# Interface mutations in a minibinder against a Bacillota DUF488 family protein

The binder covers a surface of the target, a DUF488 family protein from Bacillota, where loops present exposed hydrophobic side chains and backbone groups, bordered by arginines and lysines. The binder is 67 residues long and lays two helices against this surface.

Target sequence, possibly a single domain of the protein: MVYTSRYSNPELRTGKYTAVRISLGTPRWNIGYSLDAEMPDLMPFGLLHKFELYEDFERAYFARLDQKGVKRILSQLQRFEGMGKDVVLLCYEDIRKGPDDWCHRRTFADWWQQRTGEVIPELFDPTPDPAKPRQAPSKRSLETPPTTSPIEQLALF

Starting binder sequence: NKIKLLKKLKHIFDEIEDTSKFAIKYINIMKDKGKPTEDELEELGEIMEEIGILFIIFVKTYKKIMQ

Predicted starting complex, target first:
């Protein structure tokens, strides 16, 4: 089975999955697990920062994937599944934040579904949903969050 | 504000480092084979374009810090 996920999903630390990087960079923090492979065919070299509109990115990324072809990509995914675990294709964005926080991992999944009819689901992420409306925080909430790790995802938008 | 921009500069350099490792890997594969394929040359070109874009973003971010 093949899934997509962000690096920070704690399900990746269970050891149940083959972890495959498809982001342009590597995570620069301790993710709590080792990356098992990379899949450069899915990396958006020269495309990720080129466009202002998602639709233009999607069109260009689809064209690149079409040029590589379903057969070539399927062969790579089958090799990763042959390692004996379900495969997770990884990049940074928490897509639960909304459509402005899109990630090419889902663009690939959309392309795969359109070309093969098969669904590559986003792996369940048990962390709190960042898009949920929050109650007005108590005064204690406003004074407590000692976030010691600025997100290294200072985006290259 | 300036701290956020400096963190962005570091992130851009981290991306350049990781992207450059792919460029080196492809160059070494082509050297070991003795004959690059057209697809391999195109893939290297895509990687080099990414590096170029990252340097442009770096210069723009640096100029914001100097304001």
């Amino acid at each position: 089975m093949v899934y997509t996920s962000r690096y920070s999903n704690p399900e990746l630390r269970t050891g149940k999955y083959t972890a495959v990087r498809i982001s342009l960079g590597t995570p620069r923090w301790n993710i709590g697990y080792s990356l098992d492979a990379e899949m450069p065919d899915l990396m958006p070299f020269g495309l990720l920062h080129k466009f202002e509109l998602y639709e233009d990115f999607e069109r260009a990324y689809f064209a690149r994937l079409d040029q590589k072809g379903v057969k070539r990509i399927l062969s790579q995914l089958q090799r990763f599944e042959g390692m004996g675990k379900d495969v997770v294709l990884l990049c940074y964005e928490d897509i639960r934040k909304g459509p402005d926080d899109w990630c090419h991992r889902r663009t690939f999944a959309d392309w795969w579904q359109q070309r093969t009819g098969e669904v590559i689901p986003e792996l369940f992420d048990p962390t709190p949903d960042p898009a949920k409306p929050r109650q007005a925080p108590s005064k204690r909430s406003l004074e407590t969050p000692p976030t010691t790790s600025p997100i290294e995802q200072l985006a290259l938008f | 504000n300036k701290i956020k921009l400096l963190k962005k500069l570091k992130h851009i350099f981290d991306e350049i480092e990781d992207t450059s490792k792919f460029a080196i890997k492809y160059i070494n594969i082509m050297k070991d084979k003795g004959k690059p394929t057209e697809d391999e040359l195109e893939e290297l070109g895509e990687i080099m374009e990414e590096i170029g874009i990252l340097f442009i973003i770096f210069v723009k971010t640096y100029k914001k810090i100097m304001q």

All structures described here, and every gain, loss or neutral effect, are computed estimates rather than measurements. Each mutant is made from the best design so far and compared with it, and its mutations are carried forward only if it ranks better.

## 1. Glutamate 49 to lysine

Changing binder glutamate 49 to lysine gives a predicted loss. In helix 2, Glu49 rests against target Gly46 and forms a salt bridge with target Lys50. The mutant cannot be placed reliably on the target, but the charge reversal plausibly turns that attraction into repulsion.

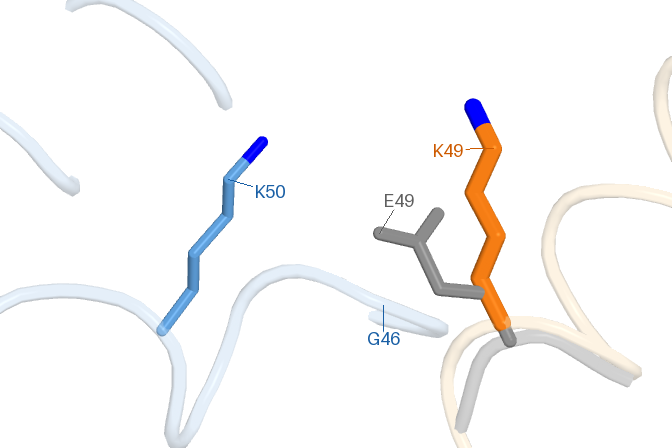
Binder glutamate 49 to lysine, with the old side chain in gray, the new one in orange, and target Gly46 and Lys50 in blue. Only one of the repeated predictions is pictured each time, with dashes for its possible hydrogen bonds; a bond that most other predictions lack is treated as absent in the text.

## 2. Phenylalanine 22 to leucine

The phenylalanine 22 to leucine mutant ranks worse. The ring of binder Phe22, in helix 1, lies against target Arg21, Glu38, Pro40, Met43 and Phe45. No dependable complex is obtained with leucine, which suggests that the starting interface relies on the reach of the larger side chain.

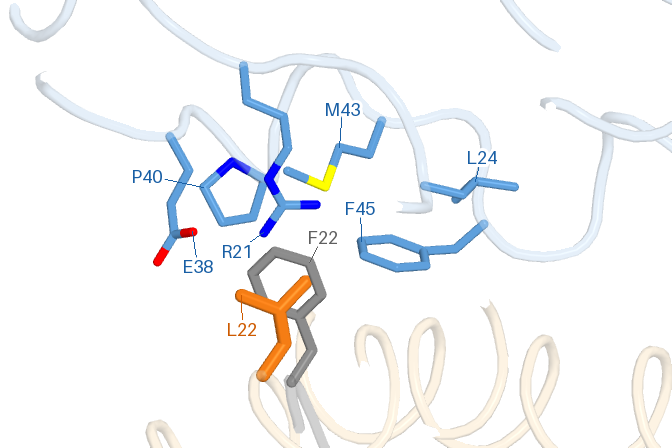
Binder phenylalanine 22 to leucine, among target Arg21, Glu38, Pro40, Met43 and Phe45.

## 3. Lysine 7 to threonine and glutamate 50 to arginine

Together, lysine 7 to threonine and glutamate 50 to arginine are strongly disfavored by the calculation. Binder Lys7, in helix 1, has no persistent target contact, whereas Glu50, in helix 2, lies on target Phe45 and hydrogen-bonds to the backbone of target Gly46. Arginine cannot replace a carboxylate as a hydrogen-bond acceptor. This is a likely cause, although the mutations are not separated and the mutant's placement is uncertain.

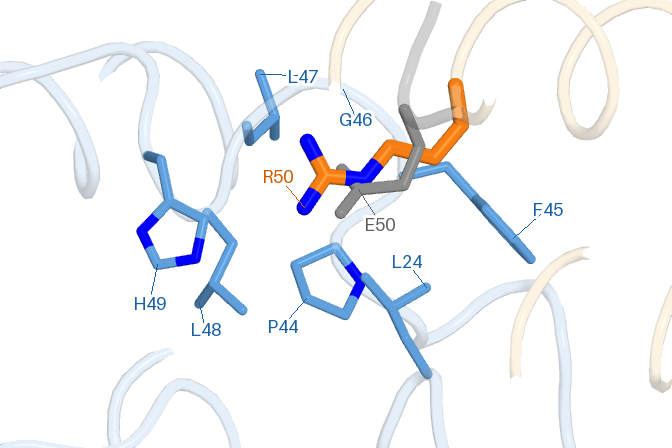
Binder glutamate 50 to arginine, beside target Leu24 and the target segment from Pro44 to His49.

## 4. Isoleucine 47 to tryptophan

Mutating isoleucine 47 to tryptophan produces a predicted loss. Binder Ile47 extends from helix 2 to meet target Phe45. The much larger indole may crowd this contact, though there is no trustworthy model of the mutant complex to confirm it.

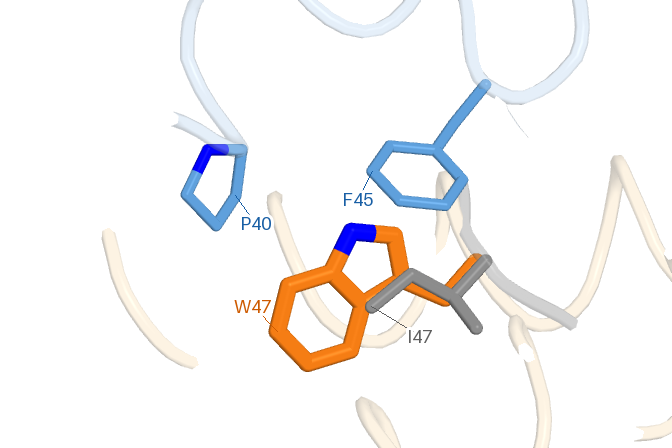
Binder isoleucine 47 to tryptophan, near target Pro40 and Phe45.

## 5. Phenylalanine 22 to glycine

The calculation disfavors phenylalanine 22 to glycine. The binder gives up the side chain that covers target Met43, Phe45 and their neighbors, and it no longer settles in a well-defined position. Both the lost packing and glycine's tendency to destabilize helices could contribute.

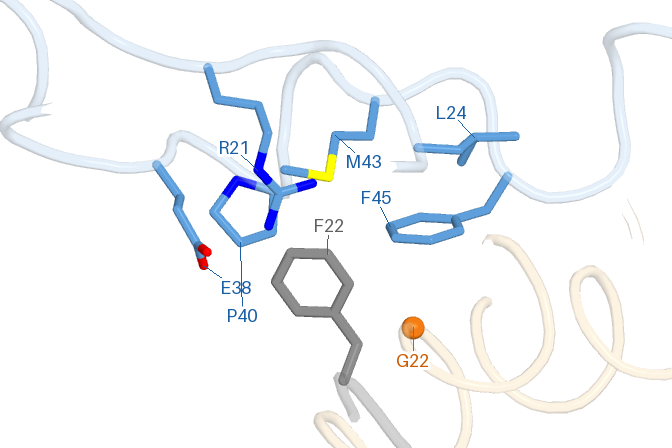
Binder phenylalanine 22 to glycine, with target Arg21, Glu38, Pro40, Met43 and Phe45.

## 6. Aspartate 14 to phenylalanine

With aspartate 14 changed to phenylalanine, the design ranks about the same. Binder Asp14, in helix 1, engages target Arg28 through packing, a backbone hydrogen bond and a salt bridge. Phenylalanine keeps all but the salt bridge, so the charge here appears dispensable, perhaps because binder Glu17 and Asp18 pair with the same arginine.

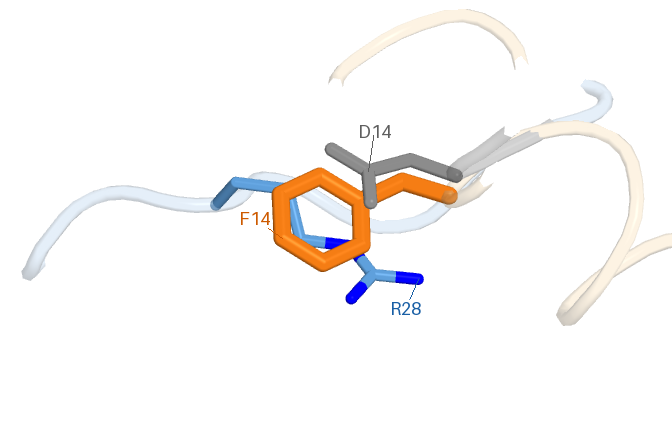
Binder aspartate 14 to phenylalanine, next to target Arg28.

## 7. Tyrosine 26 to leucine and glutamate 50 to leucine

Combining tyrosine 26 to leucine with glutamate 50 to leucine gives a large predicted loss. Binder Tyr26, in helix 1, only grazes target Pro40. Leucine at binder position 50 could in principle cover target Phe45, but its side chain cannot hydrogen-bond to target Gly46, and no reliable complex emerges. Both mutants lacking Glu50 rank far worse, which implicates that residue without isolating it.

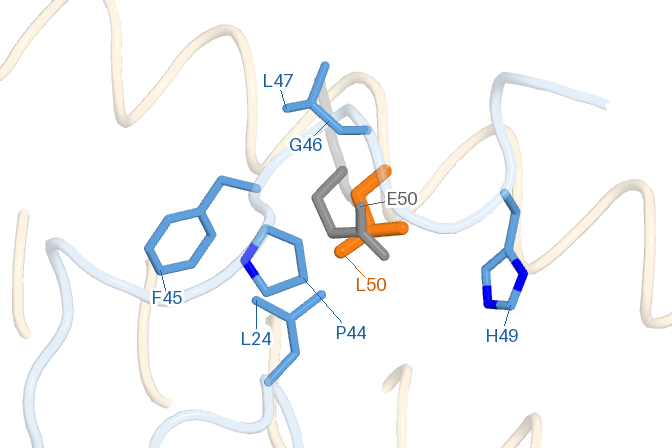
Binder glutamate 50 to leucine, with target Leu24, Phe45, Gly46 and His49.

## 8. Isoleucine 57 to serine

Isoleucine 57 to serine is neutral in the calculation. Binder Ile57, in helix 2, leans on target His49, while the small, polar serine makes no lasting contact. This packing at the edge of the interface seems to contribute little.

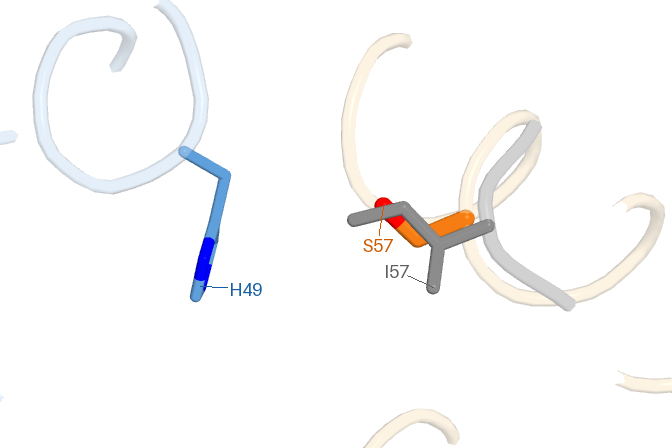
Binder isoleucine 57 to serine, near target His49.

## 9. Aspartate 18 to glutamine

The aspartate 18 to glutamine mutant ranks far worse. From helix 1, binder Asp18 fits against target Gly25 and Thr26, hydrogen-bonds to the backbone and side chain of that threonine, and forms a salt bridge with target Arg28. The mutant's position on the target is unresolved. Glutamine is longer and uncharged, and probably cannot reproduce this closely fitted polar network.

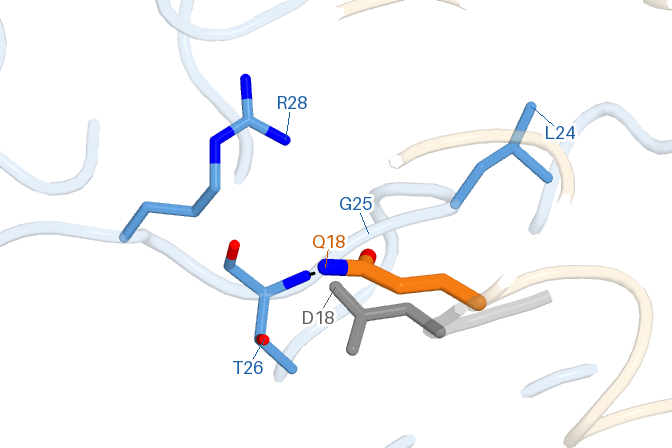
Binder aspartate 18 to glutamine, with target Leu24, Gly25, Thr26 and Arg28.

## 10. Glutamate 43 to glutamine

Glutamate 43 to glutamine yields a predicted gain, and this mutant replaces the starting sequence as the best design so far. Binder Glu43, in helix 2, forms salt bridges with target Lys68 and Arg72 but also sits close to the negative charge of target Asp41. Glutamine hydrogen-bonds to target Lys68 and packs against target Pro40. New salt bridges also join binder Asp39 to target Arg72 and binder Glu46 to target Lys68. The likely benefit is that repulsion is relieved while the target's basic residues still find partners.

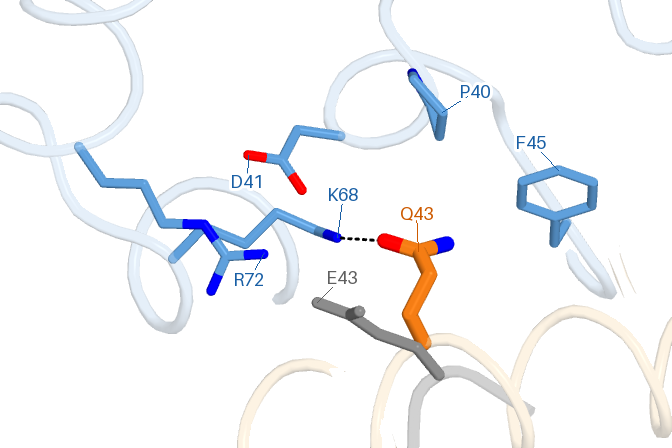
Binder glutamate 43 to glutamine, among target Pro40, Asp41, Lys68 and Arg72.

## 11. Phenylalanine 22 to leucine in the Gln43 design

Made in the design carrying Gln43, phenylalanine 22 to leucine leaves the ranking about unchanged and is not kept. Leucine retains contact with target Glu38, Met43 and Phe45 but not with Arg21 or Pro40. Binder Tyr26 now covers target Pro40 and binder Glu50 reaches target Leu24, while binder Glu49 leaves target Gly46. The contrast with mutant 2 suggests that the interface depends less on the aromatic ring once Gln43 is present.

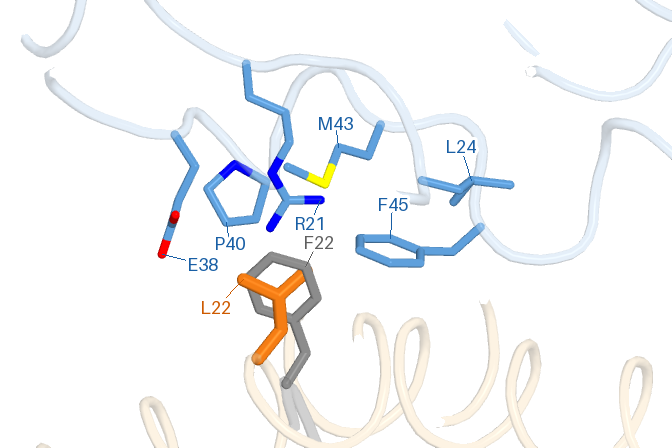
Binder phenylalanine 22 to leucine, shown with target Leu24, Glu38, Pro40, Met43 and Phe45.

## 12. Glutamate 15 to alanine

Neither a gain nor a loss is predicted for glutamate 15 to alanine. Binder Glu15, in helix 1, only brushes target Leu24 and Gly25, and alanine has no consistent contact. The glutamate apparently adds little to the interface.

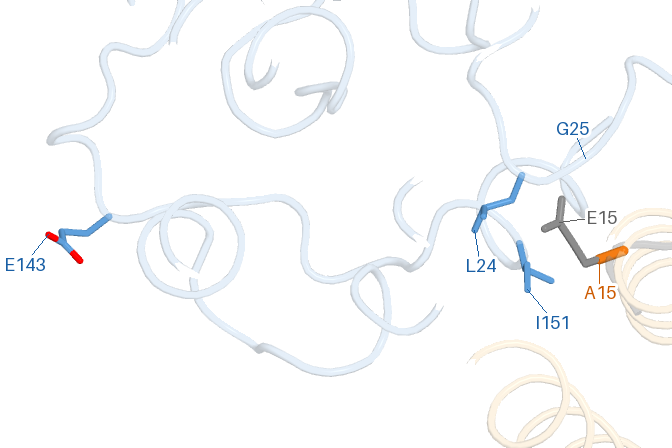
Binder glutamate 15 to alanine, with target Leu24, Gly25, Glu143 and Ile151.

## 13. Tyrosine 26 to isoleucine and aspartate 39 to histidine

The mutant combining tyrosine 26 to isoleucine and aspartate 39 to histidine ranks level with the best design so far. Isoleucine gives up a marginal contact with target Pro40. In helix 2, histidine stays against target Arg72, with a hydrogen bond in place of the aspartate's salt bridge. Binder Gln43 shifts its hydrogen bond from target Lys68 to target Asp41, and binder His11 loses contact with target Leu154. These changes may be individually small or may offset one another.

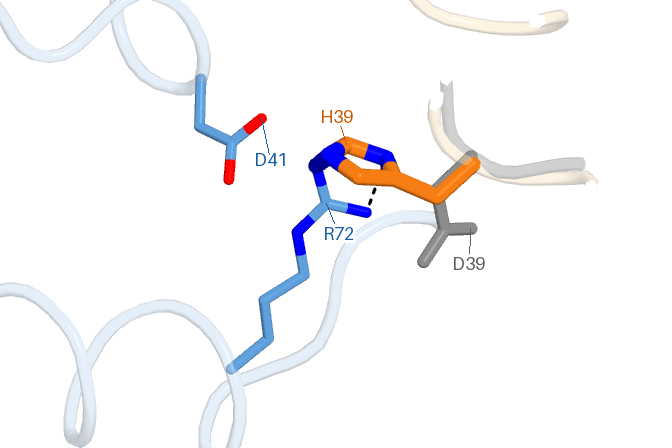
Binder aspartate 39 to histidine, near target Asp41 and Arg72.

## 14. Glutamate 15 to leucine

Glutamate 15 to leucine is favored by the calculation and is carried forward with Gln43. Where the glutamate merely skims target Leu24 and Gly25, leucine packs against target Phe157, although binder Glu17 loses its salt bridge to target Arg28. Because alanine also removes the charge and is neutral, the gain probably comes from the larger hydrophobic side chain.

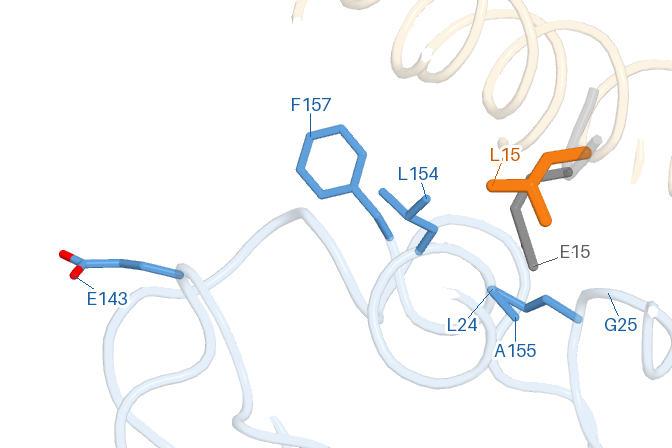
Binder glutamate 15 to leucine, with target Leu24, Gly25, Leu154 and Phe157.

## 15. Phenylalanine 22 to leucine and glutamine 43 to isoleucine

With both phenylalanine 22 to leucine and glutamine 43 to isoleucine, the mutant ranks better and becomes the best design so far. Binder Leu22 again touches target Glu38, Met43 and Phe45, leaving target Pro40 to binder Tyr26. Binder Ile43 lacks the hydrogen bond to target Lys68 and makes only light contact with target Pro40, Asp41 and Arg72. Binder Glu17 regains its salt bridge with target Arg28, binder Glu42 forms one with target Arg72, and binder Thr19 loses contact with target Phe45.

Like glutamine, isoleucine places no negative charge beside target Asp41, but the contacts do not clearly explain the further gain. Leu22 alone is neutral in an earlier background and Ile43 is not tested alone, so the result belongs to the pair.

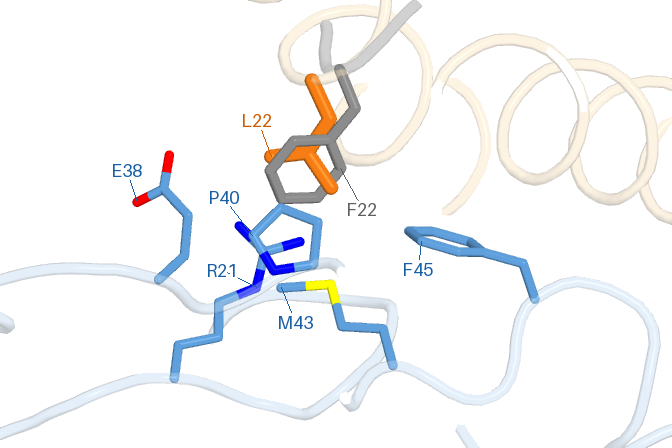
Binder phenylalanine 22 to leucine, facing target Arg21, Glu38, Pro40, Met43 and Phe45.

## 16. Aspartate 18 to phenylalanine

Changing aspartate 18 to phenylalanine causes a large predicted loss. The ring lies against target Arg21, Gly25 and Thr26, but the hydrogen bonds to target Thr26 and the salt bridge to target Arg28 disappear. Binder Asp14 also loses its packing and backbone hydrogen bond with that arginine, and binder Leu15 parts from target Leu24, which it touches in the best design so far. Together with mutant 9, this suggests that neither a neutral amide nor hydrophobic bulk can replace the short carboxylate.

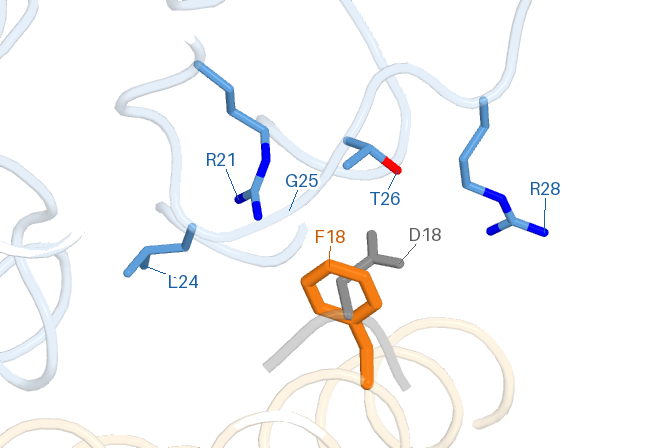
Binder aspartate 18 to phenylalanine, with target Arg21, Leu24, Gly25, Thr26 and Arg28.

## 17. Lysine 8 to leucine

Lysine 8 to leucine has no appreciable predicted effect. Binder Lys8, in helix 1, rests on target Phe157, and leucine meets target Leu154 instead. One peripheral contact seems to be exchanged for another of similar value.

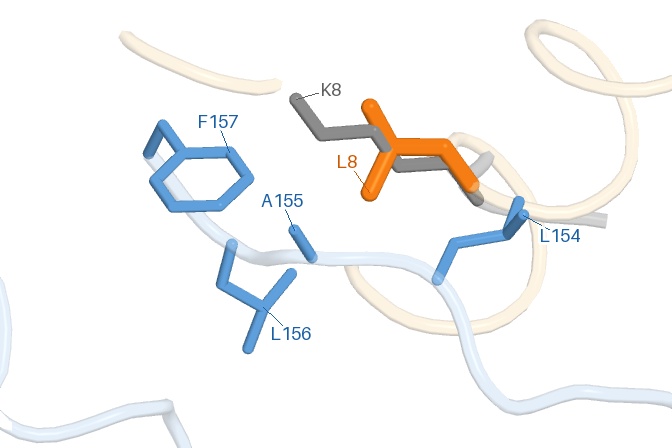
Binder lysine 8 to leucine, near target Leu154, Ala155, Leu156 and Phe157.

## The final design

The best design overall is mutant 15, which ranks far better than the start and has a confidently predicted interface. Its net mutations are glutamate 15 to leucine, phenylalanine 22 to leucine and glutamate 43 to isoleucine.

Final binder sequence: NKIKLLKKLKHIFDLIEDTSKLAIKYINIMKDKGKPTEDELEILGEIMEEIGILFIIFVKTYKKIMQ

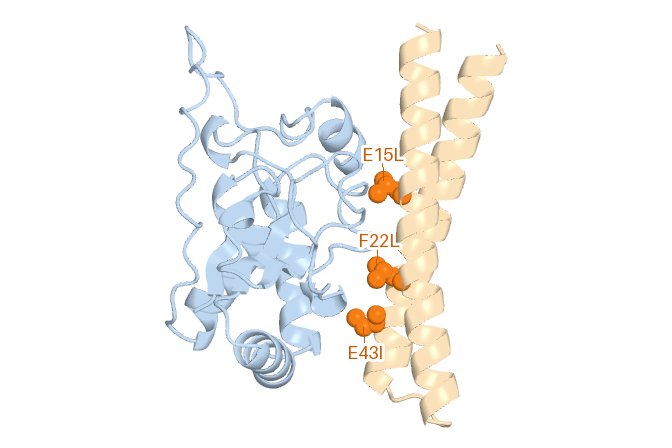
The whole final complex, with the target in pale blue, the binder in pale orange and the side chains that differ from the start as orange spheres.

## What this target wants from a binder

The predictions favor acidic anchors on the target's loops. The clearest is binder Asp18, whose short carboxylate engages target Thr26 and Arg28. Binder Glu50, bonded to the backbone of target Gly46, is probably another, although the evidence comes from double mutants. Binder position 49, near target Lys50, does better as glutamate than as lysine.

Around these anchors, the calculation favors hydrophobic side chains of suitable size. Binder position 15 does best with leucine, near target Leu24 and Phe157, and position 47 does better with isoleucine than with tryptophan against target Phe45. Binder position 22 covers target Met43 and Phe45 with phenylalanine, or with leucine once Glu43 is replaced. An uncharged residue is favored at binder position 43, beside target Asp41, leaving binder Asp39, Glu42 and Glu46 to pair with the basic patch of target Arg64, Lys68 and Arg72. Binder positions 8, 14 and 57 tolerate the substitutions tried.

On these predictions, a binder should avoid losing the carboxylates at positions 18 and 50, and should avoid a negative charge at 43, a positive charge at 49, a very bulky residue at 47 and glycine at 22.